User: The target is an arsenate reductase from unclassified Xanthomonadales, possibly just one domain of it: MRANDQPPVEMFGLEHCDTCKKARKWLATAGIAVRFSDYRQQPIAGEQLKAWGTELGWEALVNRSGTTWRNLLPQRQHPGTAAEYVLLVRENPSLLRRPILLVDGKVTLGFSHGLYEKLFA

The starting nanobody is: QVQLVESGGGLVQAGGSLRLSCAASGSTFSISADGWYRQAPGKERELVAAITSPGRIKYADSVKGRFTISRDNAKNTVYLQMNSLKPEDTAVYYCNFDIFLRGDGDDYVNDYWGKGTPVTVSS

In silico complex, binder last:
């Protein structure tokens, strides 16, 4: 086992999420080691969520197109601060787009074979 | 439904330049990544350049230093500036977008492909 020769690949997601399972299988088949964290069980630190929201934009990070978002009280659908977004994600983990993949400190959201081929080619 | 429109290909002499464009239009969508691939006759399709996250750009070794990928987020358009072209760059060039489609379930990204734009570099 070679420590510290390669940057770690980290993935945040939900253990029972089919897309997360597919992403982990792709990485395993490609021989790429990944540290997976289920963010319902181990919530992502608020500072980390805010950093991602700033870097990517909250519209990219938070899924506003599904029923969970549409079922929020109307006032909750217009968050005015990063803290409000963090609270929404903590209360509704399914709102966070997933998997979240970190490679060399850069964040990629979602999974497809083509996307991961671009990342690791 | 998302549509990709490629442009900018054609015939050019070795040492010349071309700029390829690929615009994504259609229903509301979010782009996760985009890039350019190429396929020469009798060869497998290969990645040329990609933008996989903010500030993360990858190039094939054969084009590094000569080609530049960029994106105009307001227009959902990706560009490939190809300088110092060589006959070996002759291929059909395809743009590719990885786009989020759906809500509460798994967040799957679909690959969308352009129809291809031929580039021929004469010696």
């Amino acid at each position: 086992m070679r420590a510290n020769d390669q940057p770690p690949v980290e993935m945040f997601g939900l253990e029972h999420c089919d897309t997360c399972k597919k992403a982990r299988k792709w990485l395993a088949t490609a021989g790429i080691a990944v540290r997976f964290s289920d963010y319902r069980q181990q919530p992502i630190a608020g500072e980390q969520l805010k950093a991602w929201g700033t870097e990517l934009g909250w519209e990219a990070l938070v899924n506003r197109s599904g029923t969970t978002w549409r079922n929020l009280l109307p006032q909750r659908q217009h968050p005015g601060t990063a803290a409000e977004y963090v609270l929404l994600v903590r209360e509704n983990p399914s709102l966070l787009r997933r998997p979240i993949l970190l490679v060399d400190g850069k964040v990629t959201l979602g999974f497809s074979h083509g996307l991961y081929e671009k990342l690791f080619a | 439904q998302v549509q990709l429109v490629e442009s900018g290909g054609g015939l050019v002499q070795a040492g010349g330049s071309l700029r390829l464009s690929c615009a994504a239009s259609g229903s509301t969508f979010s782009i996760s990544a985009d890039g350019w691939y190429r396929q020469a006759p009798g060869k497998e399709r290969e990645l040329v350049a990609a933008i996989t996250s903010p500030g993360r750009i990858k190039y094939a070794d054969s084009v590094k230093g000569r080609f530049t990928i960029s994106r105009d987020n307001a227009k959902n358009t990706v560009y490939l500036q190809m300088n110092s072209l060589k006959p070996e760059d002759t291929a059909v060039y395809y743009c590719n977008f990885d786009i989020f489609l759906r809500g509460d379930g798994d967040d799957y990204v679909n690959d969308y492909w352009g129809k291809g734009t031929p580039v021929t570099v004469s010696s």

How does it sit on the target?

Reply: The model finds no reliable placement for it. All structures and outcomes here are predictions, with no experimental test behind them. Numbering runs sequentially along each chain, not by an antibody scheme. Each round is compared with the reference, the best design so far.

User: What does G35Y do, in the nanobody's CDR1?

Reply: It gives a poorer predicted binder, so the start remains the reference. Neither version docks convincingly, which leaves no trustworthy contacts to explain the difference.

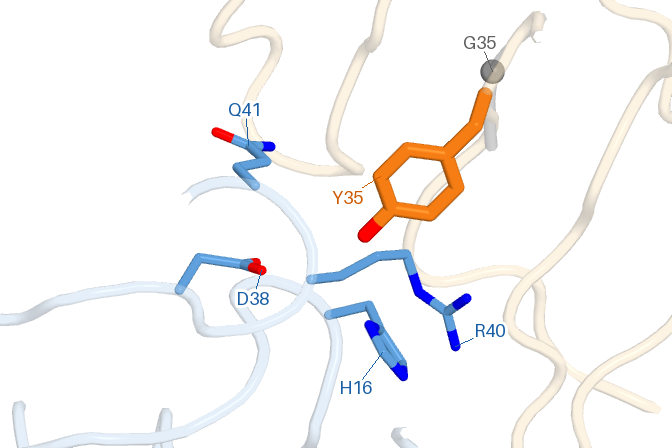
G35Y near target H16, D38, R40 and Q41, with the old binder laid onto the new pose, the old side chain gray, the new one orange and target residues blue. Only one of the repeated predictions is pictured each time, with dashes for its possible hydrogen bonds; the description keeps to bonds found in a majority of the models.

User: And R102L, in CDR3?

Reply: The calculation favors it, and it becomes the reference. A credible pose appears, with L102 resting against the target's helical E59 and A60 while its backbone hydrogen-bonds to target S65. Leucine may cover this patch more neatly than a long, charged arginine.

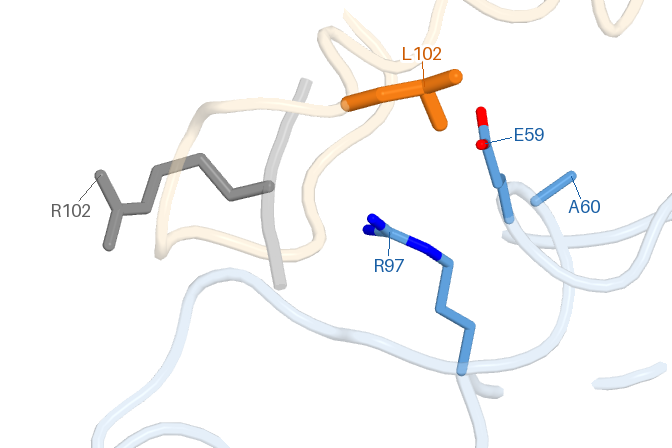
R102L with target E59, A60 and R97, the old binder superposed on the new pose.

User: What about D98L, also in CDR3?

Reply: That is a much poorer predicted binder and is dropped. D98 lies against target L115 and forms a salt bridge with target K118. With leucine, the model no longer places the nanobody reliably, suggesting that the charge pair anchors it.

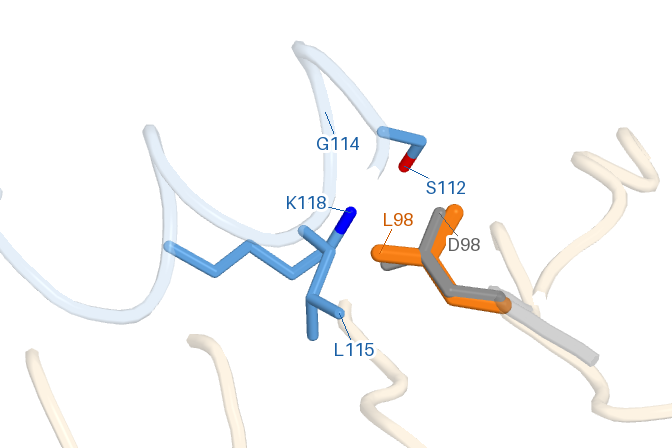
D98L with target S112, G114, L115 and K118, the variant superposed on the earlier pose.

User: How does G35Y fare on the current reference?

Reply: It is strongly disfavored by the calculation, so glycine stays. G35 only grazes target K118, and tyrosine leaves the docking uncertain. A bulky ring probably crowds the space that lysine occupies.

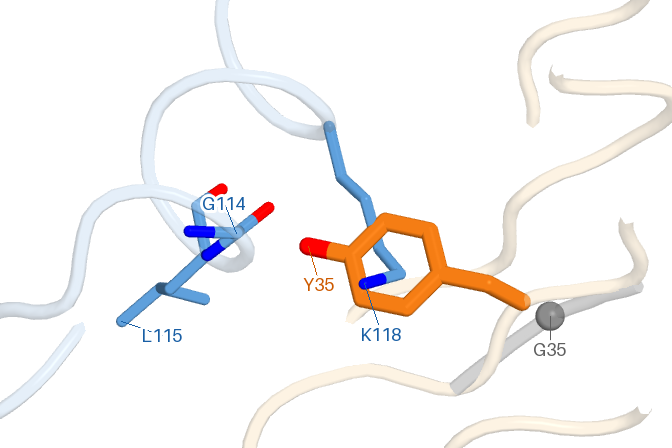
G35Y with target G114, L115 and K118, the variant superposed on the earlier pose.

User: What happens with G105N, in CDR3?

Reply: The result is a poorer predicted binder, and the reference stands. G105 brushes the target loop at N63 and S65. Asparagine settles against S65, and the binder's Y108 gains a hydrogen bond to target K22. These gains don't explain the decline, though the CDR3 loop may need glycine's flexibility.

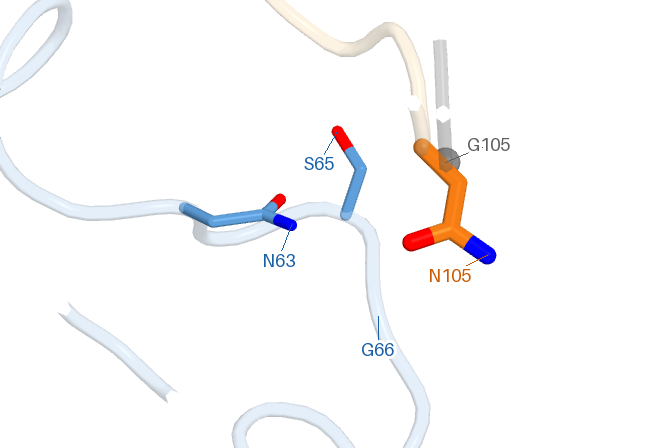
G105N beside target N63, S65 and G66.

User: And L102D?

Reply: The calculation disfavors it, so leucine is kept. Aspartate lies against target S65 but gives up the backbone hydrogen bond and the packing on E59 and A60, perhaps because E59 repels it. The wider interface shifts too: CDR2 trades contacts, including a new backbone bond to target T108, while binder S32 leaves target L115 and binder V109 leaves target G110.

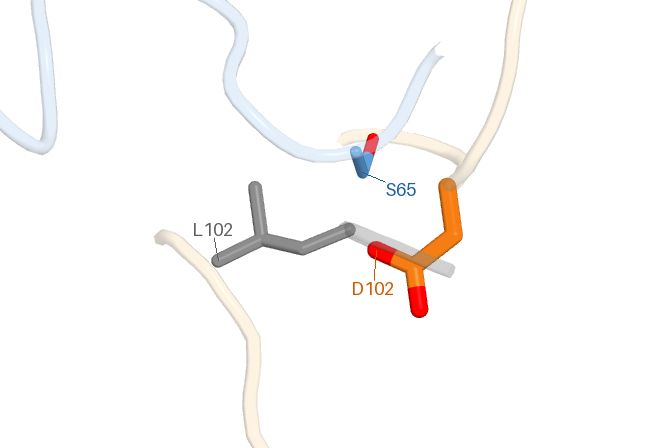
L102D with target S65, the old binder superposed on the new pose.

User: What does F100I do in CDR3?

Reply: It makes a better predicted binder and is carried forward. Phenylalanine contacts target R97, L109 and G110, whereas isoleucine keeps only R97 and L109. A smaller, branched hydrophobic side chain may fit more comfortably despite covering less.

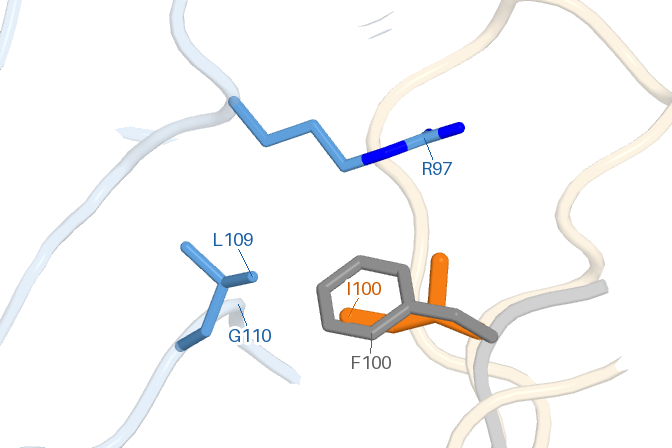
F100I among target R97, L109 and G110.

User: How about D111T, toward the end of CDR3?

Reply: This change is disfavored by the calculation and set aside. D111 hydrogen-bonds to target S112, which threonine hardly reaches. Losing that bond seems to outweigh gains in CDR2, where T52 makes a backbone bond to target T108 and P54 meets target E55.

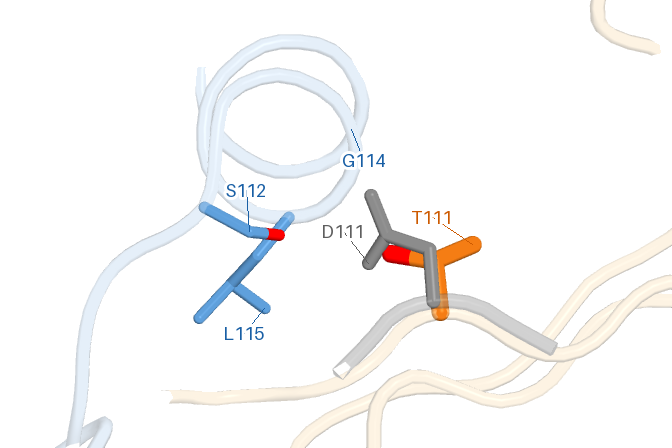
D111T near target S112, G114 and L115.

User: And S32I, in CDR1?

Reply: A better predicted binder results, and it takes over as the reference. Serine hydrogen-bonds to the backbone of target L109 and touches target L115. Isoleucine gives up the bond but nestles against both leucines, so hydrophobic contact appears to be worth more here.

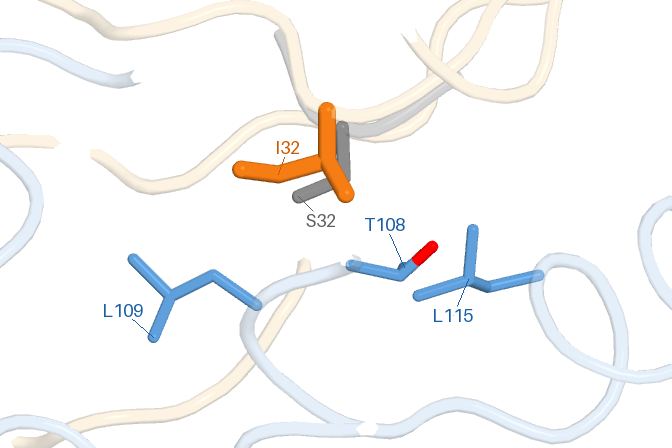
S32I beside target T108, L109 and L115.

User: What comes of D98M?

Reply: The calculation strongly disfavors it, and aspartate stays. In place of the salt bridge to target K118 and the contact with L115, there is no dependable pose. Methionine is more flexible than leucine, but neither offers a negative charge, which is probably what this position needs.

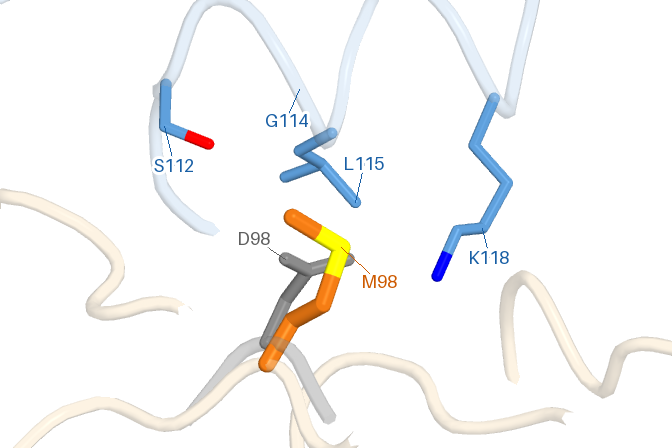
D98M with target S112, G114, L115 and K118.

User: What about L101R, in CDR3?

Reply: It is about as good a predicted binder as the reference, which stays in place. Leucine and arginine both just skim target R97, so this side chain seems to contribute little.

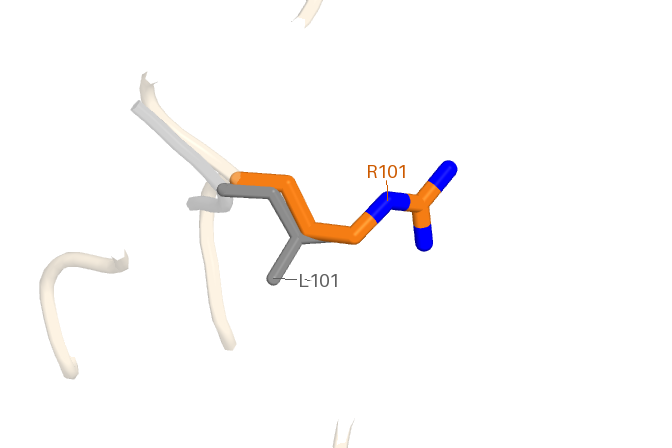
L101R, with no target residue close enough to be drawn.

User: And L102V?

Reply: Valine makes a far poorer predicted binder and is not kept. It still contacts target E59, as leucine does, but the backbone hydrogen bond to S65 disappears. Branching next to the backbone may distort the loop. Considering arginine and aspartate too, the position seems to want leucine's shape as well as its lack of charge.

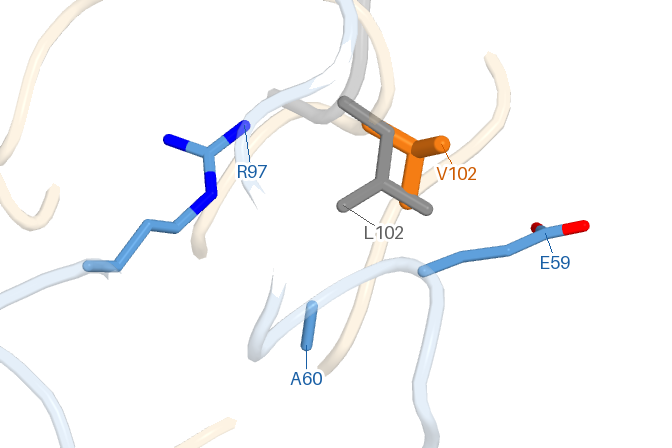
L102V near target E59, A60 and R97.

User: How does V109D go, in the binder's CDR3?

Reply: It is heavily disfavored by the calculation, so valine remains. V109 lies along target G110, F111 and S112, while aspartate merely grazes S112. Binder I32 also loses target L109, and binder L102 and G105 lose their backbone bonds to target S65 and N63. A charge on this snug surface probably unseats the loop.

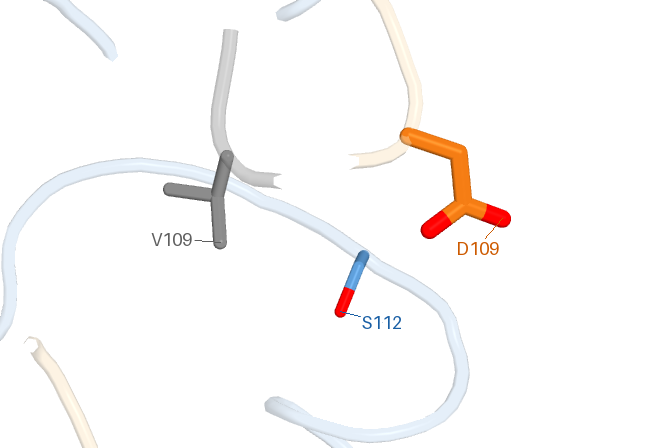
V109D with target S112, the old binder superposed on the new pose.

User: What does P54L do, in CDR2?

Reply: It yields a much poorer predicted binder, and proline is retained. P54's backbone hydrogen-bonds to target K106 on a strand, and leucine exchanges that for packing on target E55 and V107. Binder Y37 and D104 gain hydrogen bonds to target E117 and S65, but Y37 and T52 come off target K118, and I32 comes off target L109. Proline's rigidity may keep the nanobody in register.

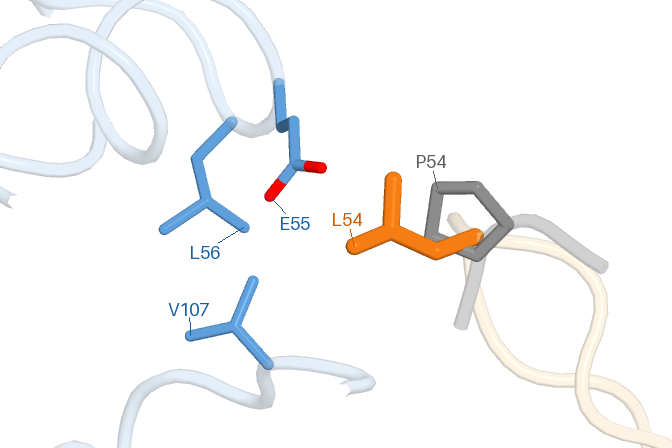
P54L beside target E55, L56 and V107.

User: And T52H, in the same loop?

Reply: The calculation disfavors histidine, leaving the reference unchanged. Threonine sits against target K118 and L119, but histidine keeps only L119. Although binder V109 picks up target L115, the larger ring seems less suited to enclosing the lysine.

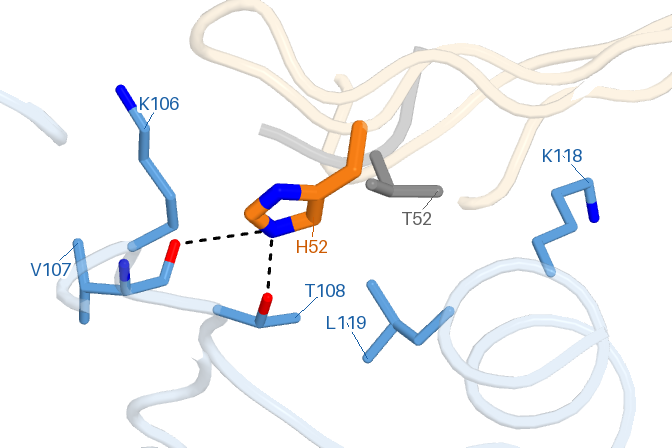
T52H among target K106, V107, T108, K118 and L119.

User: What about D104S, in CDR3?

Reply: Serine gives a better predicted binder and joins the reference. Aspartate lightly touches target N63 and S65, and serine brushes only S65. Such faint contacts don't account for the gain.

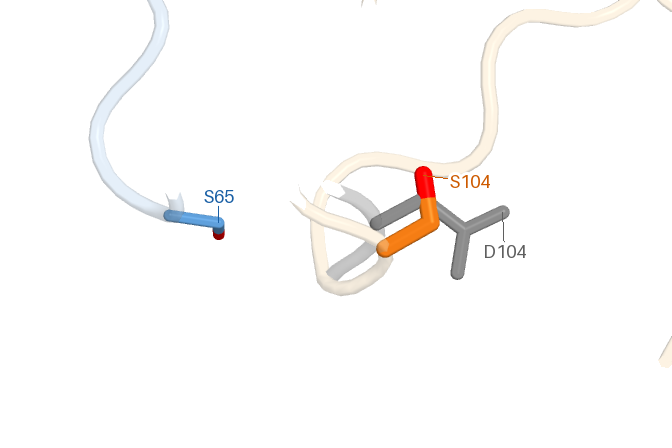
D104S next to target S65.

User: Which design comes out best overall?

Reply: The one combining R102L, F100I, S32I and D104S. It is a far better predicted binder than the start, and its interface is modelled with confidence: QVQLVESGGGLVQAGGSLRLSCAASGSTFSIIADGWYRQAPGKERELVAAITSPGRIKYADSVKGRFTISRDNAKNTVYLQMNSLKPEDTAVYYCNFDIILLGSGDDYVNDYWGKGTPVTVSS

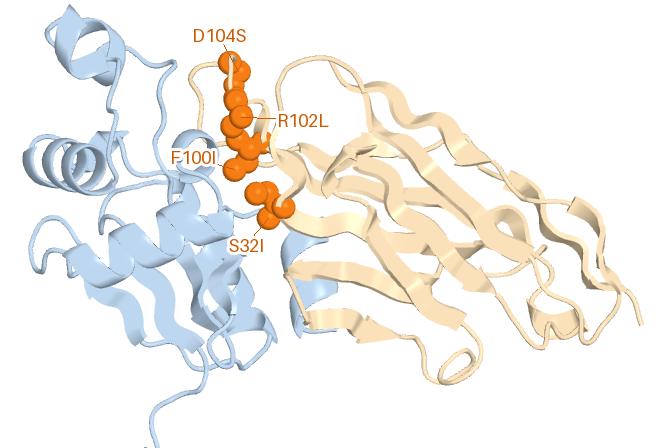
The whole final complex, with the target pale blue, the binder pale orange and side chains that differ from the start as orange spheres.

User: So what does this target want from a binder?

Reply: The predictions favor enclosing target K118. Binder D98 supplies a negative charge, N96 a hydrogen bond, and Y37, L47, A50 and T52 the surrounding packing. Beside it, the target's L109 and L115 and the stretch from G110 to S112 suit compact hydrophobic side chains, provided by binder I32, I100 and V109, with D111 bonding to S112.

Along CDR3, the predictions favor leucine at 102 against target E59, serine at 104 and glycine at 105, with backbone bonds from 102 and 105 to target S65 and N63. In CDR2 they prefer proline at 54. Binder D107 also forms salt bridges with target R97 and R98, though no round probes its importance.

The calculation argues against hydrophobic replacements for D98, bulky rings at binder positions 35 and 52, a negative charge at 109, and a charged or shorter side chain at 102. Added contacts often fail to help when they displace those already holding the pose.